The starting design is a 64-residue minibinder whose N-terminal loop leads into a helical body. It has no well-defined position on its target, a YopX family protein from Paenibacillus. All structures and binding outcomes described here come from computation rather than measurement.

Target sequence: MSRPIKFRGQPIDGSGWVYGYYVYTFEIGYYSQGHTDVPPRLHYIFGDSGDYCEVKAETVGQYTGLNDRNGKEIYDRHKVKFKRFTNEYIGVVHFEKGCFVVKWESVVGSYNEKASHSVYLKDCENIEIIGDEFHFLKGEDNNA

Starting binder sequence: MKSKFRKISPEEFKDLARQIAREFYPTQPNLSDEEKKEVLKAIFRPLAKAQGIDYGEFFAFFFS

Each mutant carries substitutions in the binder and is compared with the baseline, the best design up to that point.

## Mutant 1: I43Y

Ile43, in the binder's second helix, has no assignable partner while the binder's position is uncertain. Replacing it with tyrosine is predicted to be harmful. The mutant also lacks a reliable pose, so contacts cannot explain the decline, and isoleucine stays.

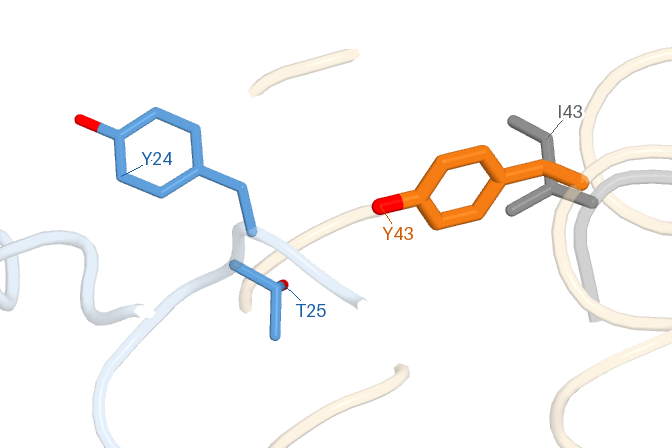
I43Y near target Tyr24 and Thr25, with the old binder laid onto the new pose, the old side chain gray, the new one orange and target residues blue. Dashes in these pictures mark polar contacts in a single prediction; the text follows the consensus of the predictions, so the two can differ.

## Mutant 2: V39I

V39I adds a carbon to another residue of the second helix whose partners are unknown. Modest as it is, the substitution is predicted to be harmful. The pose remains unresolved, leaving no structural reason to offer, and valine is kept.

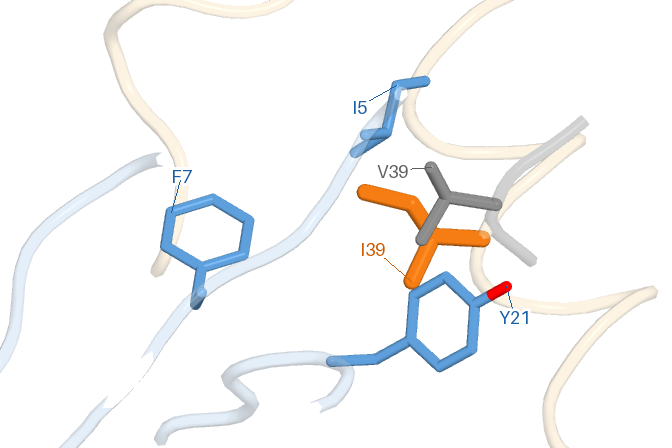
V39I with target Ile5, Phe7 and Tyr21.

## Mutant 3: R6F

Arg6, in the binder's N-terminal loop, likewise has no established contact. Trading its positive charge for an aromatic ring is predicted to be harmless, though no improvement. The binder still finds no definite site, and the starting design remains the baseline.

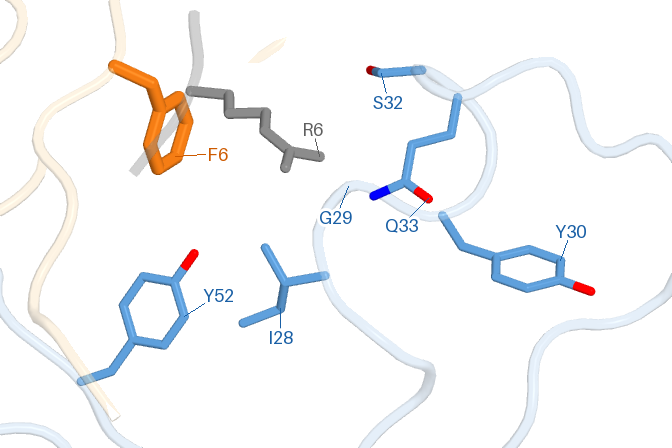
R6F with target residues including Ile28, Tyr30 and Tyr52.

## Mutant 4: E23A

Glu23 lies in the binder's first helix, with no dependable contacts. Shortening it to alanine is predicted to be helpful. A defined pose now emerges, with Ala23 against Thr25 on a target strand. A methyl group probably allows a close approach that a long, charged side chain, costly to strip of water, would hinder. E23A enters the baseline.

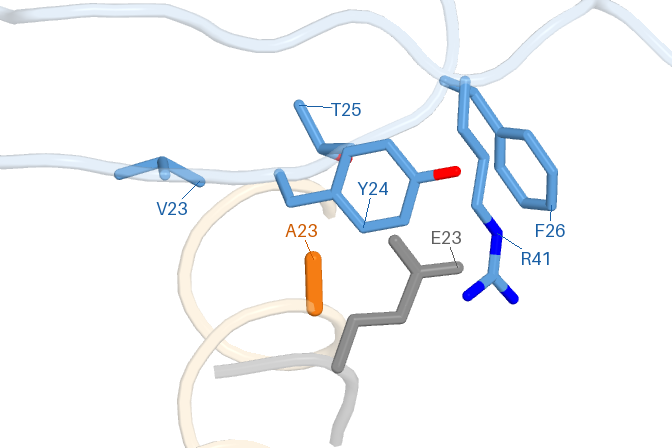
E23A with target Thr25 and its neighbours Val23, Tyr24 and Phe26.

## Mutant 5: A50N

Ala50, in the binder's second helix, only grazes the target's loop residue Ser49. Asparagine here is predicted to be helpful. Its amide forms a hydrogen bond to the Ser49 backbone, and binder Pro46 gains contact with target Gly50, although binder Met1 stops packing on target Asp13. The gain plausibly comes from giving an exposed backbone group a polar partner, which alanine's side chain cannot do. A50N is carried forward.

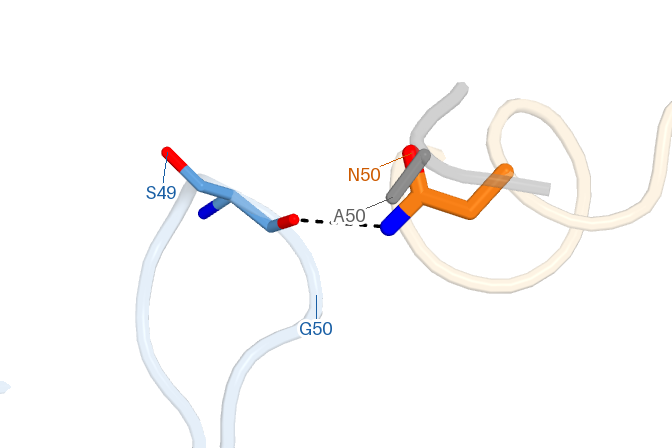
A50N with target Ser49 and Gly50.

## Mutant 6: K2M

Lys2, in the binder's N-terminal loop, rests on the target's Asp51 and forms a salt bridge with it. A change to methionine is predicted to be harmless. Met2 lies across target Val18, Asp51, Tyr52 and Cys53, while the backbone hydrogen bond from binder Met1 to target Asp13 disappears. Broader packing may roughly repay the lost polar interactions. With no net gain, lysine stays.

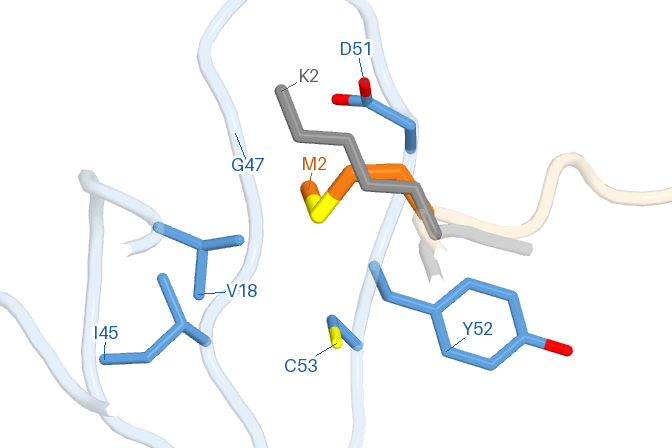
K2M with target residues including Val18, Asp51, Tyr52 and Cys53.

## Mutant 7: A42V

The binder's Ala42 presses from the second helix against Tyr21 on a target strand. Enlarging it to valine is predicted to be very harmful, and the binder loses its defined pose. There may be room for only a methyl group beside the ring, and valine's branching also suits a helix less well. Alanine is retained.

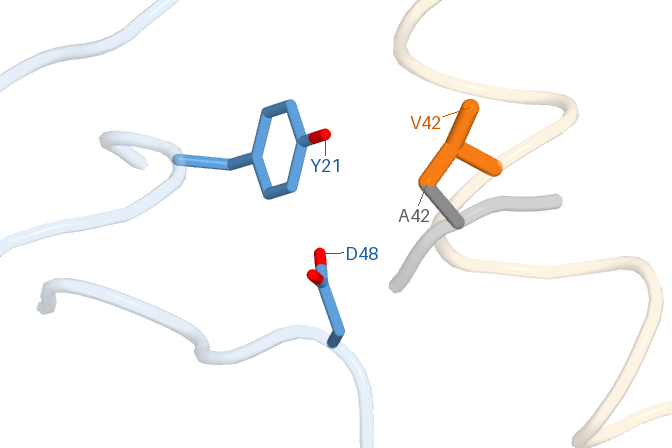
A42V with target Tyr21 and Asp48.

## Mutant 8: I20V and N50Y

Binder Ile20, in the first helix, contacts target Val23 and Phe46, while binder Asn50 holds its hydrogen bond to the target's Ser49 backbone. Together, I20V and N50Y are predicted to be strongly harmful. No reliable pose survives. Valine could weaken the hydrophobic packing, and tyrosine replaces a compact amide with a bulky ring, but their effects cannot be separated. Neither is kept.

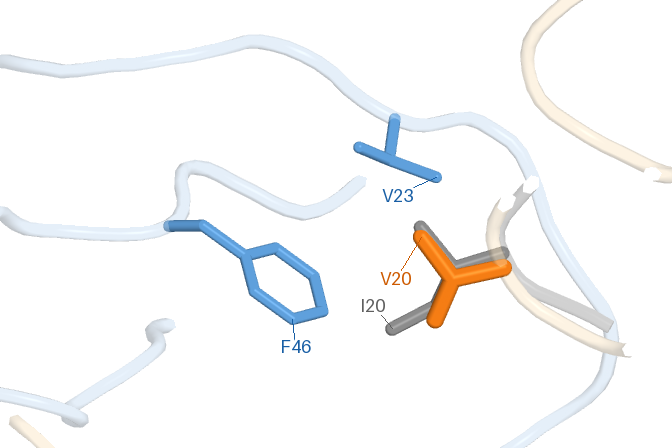
I20V with target Val23 and Phe46.

## Mutant 9: P46Y

Pro46, in the binder's second helix, nestles against the target's Asp48, Ser49 and Gly50, where a loop joins a strand. Tyrosine in its place is predicted to be severely harmful, and the binder's placement becomes uncertain. A surface that fits proline's compact ring probably cannot accommodate a long aromatic side chain. The baseline stands.

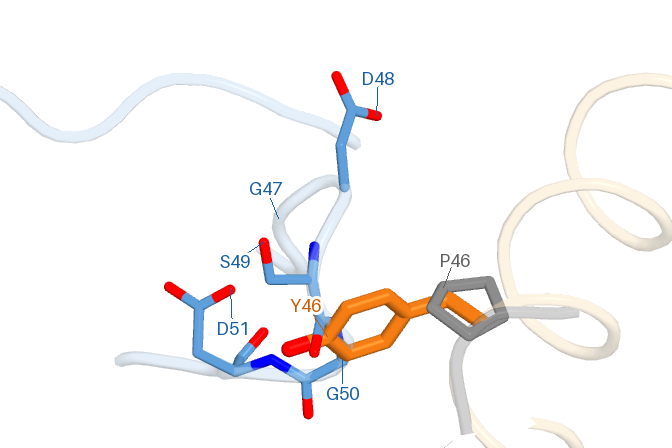
P46Y with target residues Gly47 to Asp51, the mutant laid onto the earlier design's pose.

## Mutant 10: L47K

The binder's next residue, Leu47, covers target Phe46 and Gly50. L47K is predicted to be very harmful, leaving no trustworthy pose. Lysine would bring a charge onto a largely nonpolar patch, where it would likely lose water without finding a counter-charge. Leucine remains.

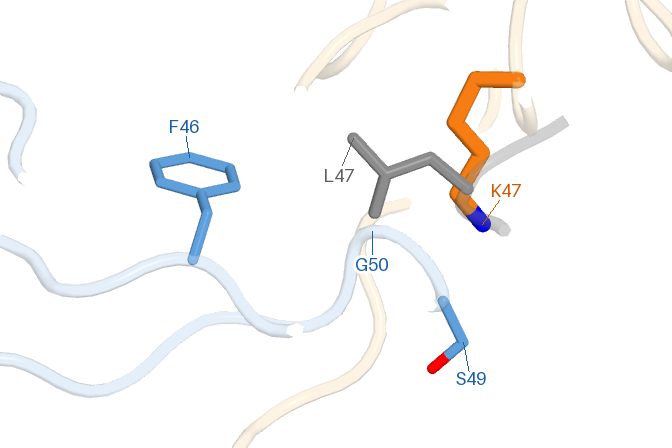
L47K with target Phe46, Ser49 and Gly50.

## Mutant 11: E35K

Glu35, in the binder's second helix, leans on Ile5 in the target's N-terminal loop. Reversing its charge is predicted to be harmful. Lys35 still touches Ile5, and the binder gains contacts from Met1 to target Cys53 and from Leu16 to target Ile28. However, binder Met1 loses its hydrogen bond to target Asp13, binder Lys2 its salt bridge to target Asp51, and binder Lys4 its packing on that aspartate. Repulsion from the target's nearby Arg3 might contribute, but the local contacts do not explain these distant changes. Glutamate stays.

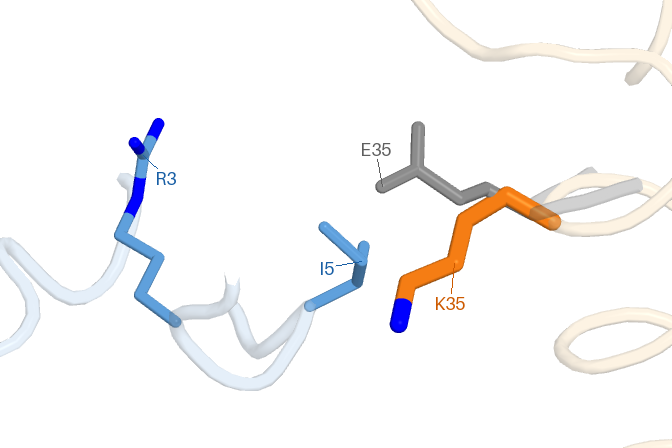
E35K with target Arg3 and Ile5.

## Mutant 12: L31M

Leu31, in the loop between the binder's first two helices, also touches the target's Ile5. Methionine is predicted to be harmless here. It keeps the same contact, suggesting that either hydrophobic side chain serves, and the baseline is unchanged.

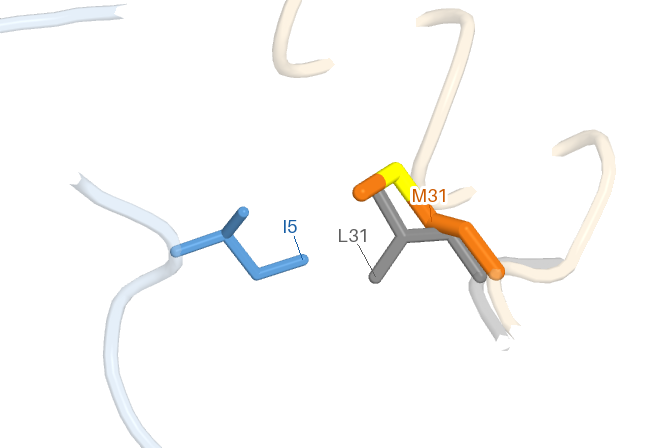
L31M with target Ile5.

## Mutant 13: S3R

The binder's Ser3 packs on Tyr52 in a target strand, and their backbones share a hydrogen bond. Substituting arginine is predicted to be helpful. Arg3 in the binder keeps both interactions and gains no new partner, so the contacts alone do not account for the improvement. Its longer side chain may cover the ring better, or its charge may suit this acidic region. S3R joins the baseline.

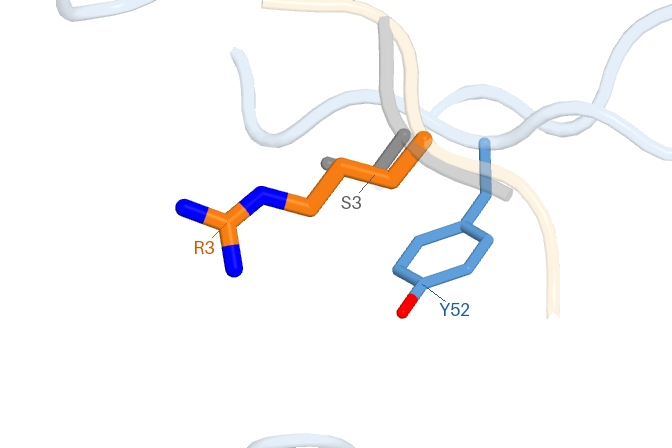
S3R with target Tyr52.

## Mutant 14: F5W

Phe5, in the binder's N-terminal loop, sits among the target's Ile28, Phe46 and Tyr52. The move to tryptophan is predicted to be strongly harmful. Trp5 only skims Ile28 and Phe46 and no longer contacts Tyr52. The larger ring system apparently cannot settle where the phenyl ring does, so phenylalanine is kept.

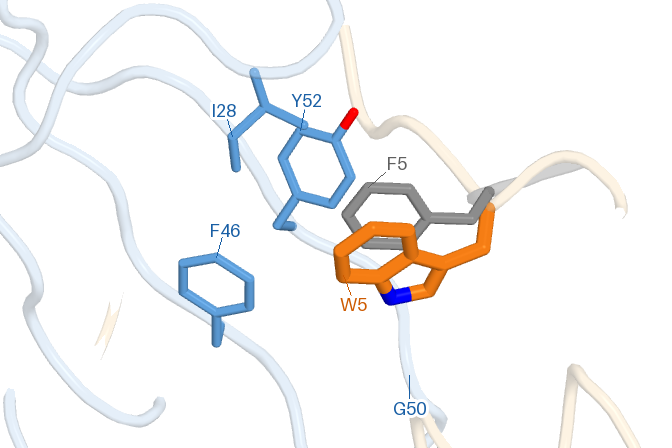
F5W with target Ile28, Phe46, Gly50 and Tyr52.

## Mutant 15: M1S and K2E

In the baseline, binder Met1 touches target Asp13, and binder Lys2 contacts target Val18 and Asp51, forming a salt bridge with the latter. M1S combined with K2E is predicted to be harmful. Neither new residue holds a lasting contact, and the pose shifts. Binder Arg3 loses its hydrogen bond and packing with target Tyr52, and binder Lys4 leaves target Asp51, while binder Leu47 and Asn50 pick up target Tyr52 and Gly50, respectively. Repulsion between the new glutamate and Asp51 is a plausible cause, though not an isolated one. The pair is discarded.

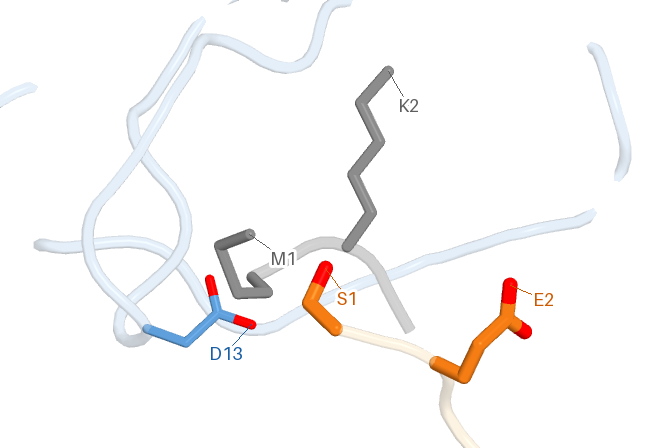
K2E and M1S with target Asp13, the old binder laid onto the new pose.

## Mutant 16: L47K with Arg3 present

Binder Leu47 still lies on target Phe46 and Gly50 in the baseline that now includes S3R. Lysine is again predicted to be very harmful, and the pose is again lost. The repeat supports the inference that this patch disfavors a charge, and leucine stays.

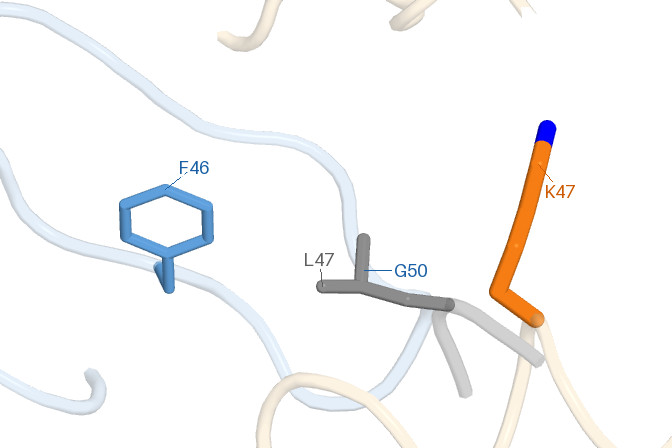
L47K with target Phe46 and Gly50.

## Mutant 17: M1S and Q28N

Binder Met1 rests on target Asp13, while Gln28, in the loop after the binder's first helix, just brushes target Phe7 and Tyr22. The combination of M1S and Q28N is predicted to be helpful. Ser1 hydrogen-bonds through its backbone to Asp13, Asn28 bonds to the Tyr22 backbone, and binder Thr27 gains packing on target Tyr24. The shorter amide may be better placed to meet the strand, but neither substitution can take the credit alone. Both enter the baseline. Serine's presence here makes K2E the likelier source of the harm in mutant 15.

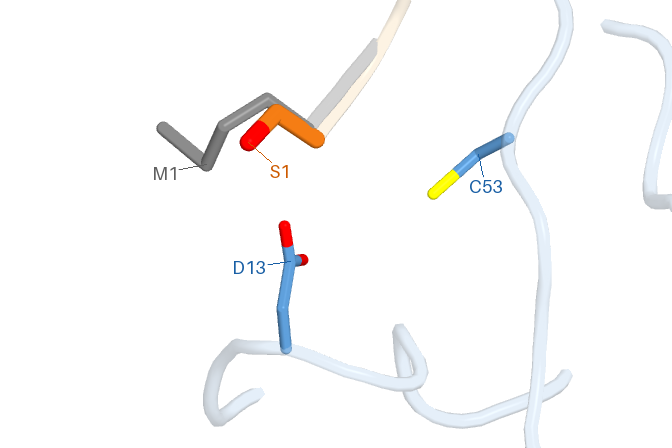
M1S with target Asp13 and Cys53.

## Mutant 18: K2M and P46G

Binder Lys2 now packs on target Val18 and Asp51, and binder Pro46 on target Asp48, Ser49 and Gly50. Introducing K2M and P46G together is predicted to be harmful. Met2 again extends its reach to target Tyr52 and Cys53, Gly46 makes a backbone hydrogen bond with target Gly50, and binder Ser1 touches target Pro11. Lost are proline's packing, the contact of binder Lys4 with target Asp51, and the bond from binder Asn50 to target Ser49. Since K2M was harmless earlier, suspicion falls on glycine. Neither substitution is kept.

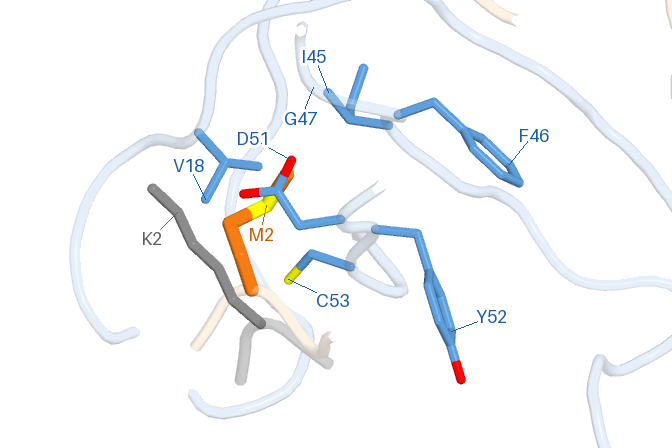
K2M with target residues including Val18, Asp51, Tyr52 and Cys53.

## Mutant 19: P46G

P46G alone removes the binder ring that lies against target Asp48, Ser49 and Gly50. This too is predicted to be harmful. The backbone bond to target Gly50 forms again, but binder Asn50 loses its bond to target Ser49, and binder Lys2 leaves target Asp51. Glycine is thus enough to cause a decline. With tyrosine also disfavored, the site seems to need proline's compact shape and perhaps its rigidity, and proline stays.

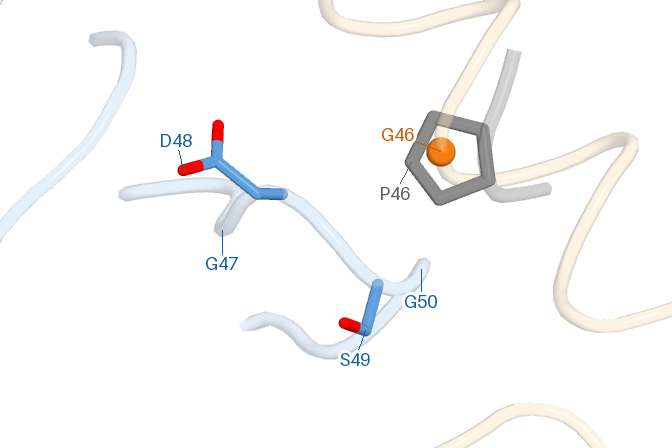
P46G with target Gly47, Asp48, Ser49 and Gly50.

## What the target favors

The best design is mutant 17, carrying M1S, S3R, E23A, Q28N and A50N. It is predicted to bind far better than the starting design, with a confidently modelled interface.

Final binder sequence: SKRKFRKISPEEFKDLARQIARAFYPTNPNLSDEEKKEVLKAIFRPLAKNQGIDYGEFFAFFFS

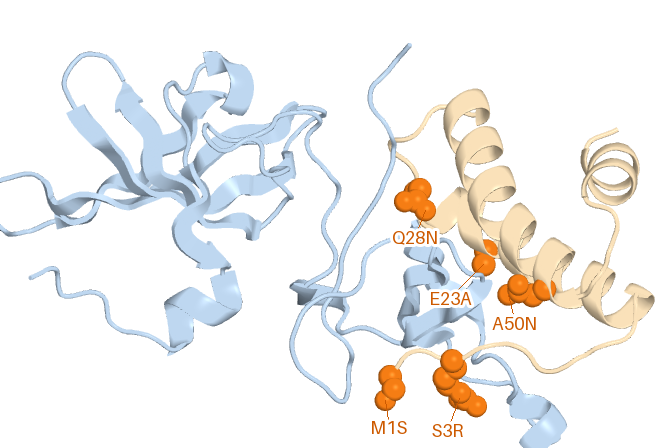
The whole final complex, with the target pale blue, the binder pale orange and side chains that differ from the start as orange spheres.

The predictions favor closely fitted hydrophobic side chains over the target's strands. Binder Phe5, Ile20, Ile43 and Leu47 gather around target Phe46, while binder Val39, Ala42 and Ile43 cover target Tyr21. Binder positions 23 and 42 favor small alanine, and position 46 favors proline against the target's Asp48 to Gly50. Beside target Ile5, binder position 31 accepts leucine or methionine, and position 35 prefers glutamate to lysine.

Around this core, the modelled interface uses polar groups that meet the target's backbone. Binder Gln19, Thr27, Asn28 and Asn50 reach the main chain of target Phe26, Tyr24, Tyr22 and Ser49, respectively. The binder's N-terminal loop adds backbone bonds from Ser1 to target Asp13 and from Arg3 to target Tyr52, with lysine or methionine tolerated at position 2.

The predictions argue against extra bulk at binder positions 5, 42 and 46, glycine at 46, lysine at 47, glutamate at 23 and probably an acid at 2. Enlarging positions 39 and 43 is also disfavored, though that evidence comes from designs without a defined pose.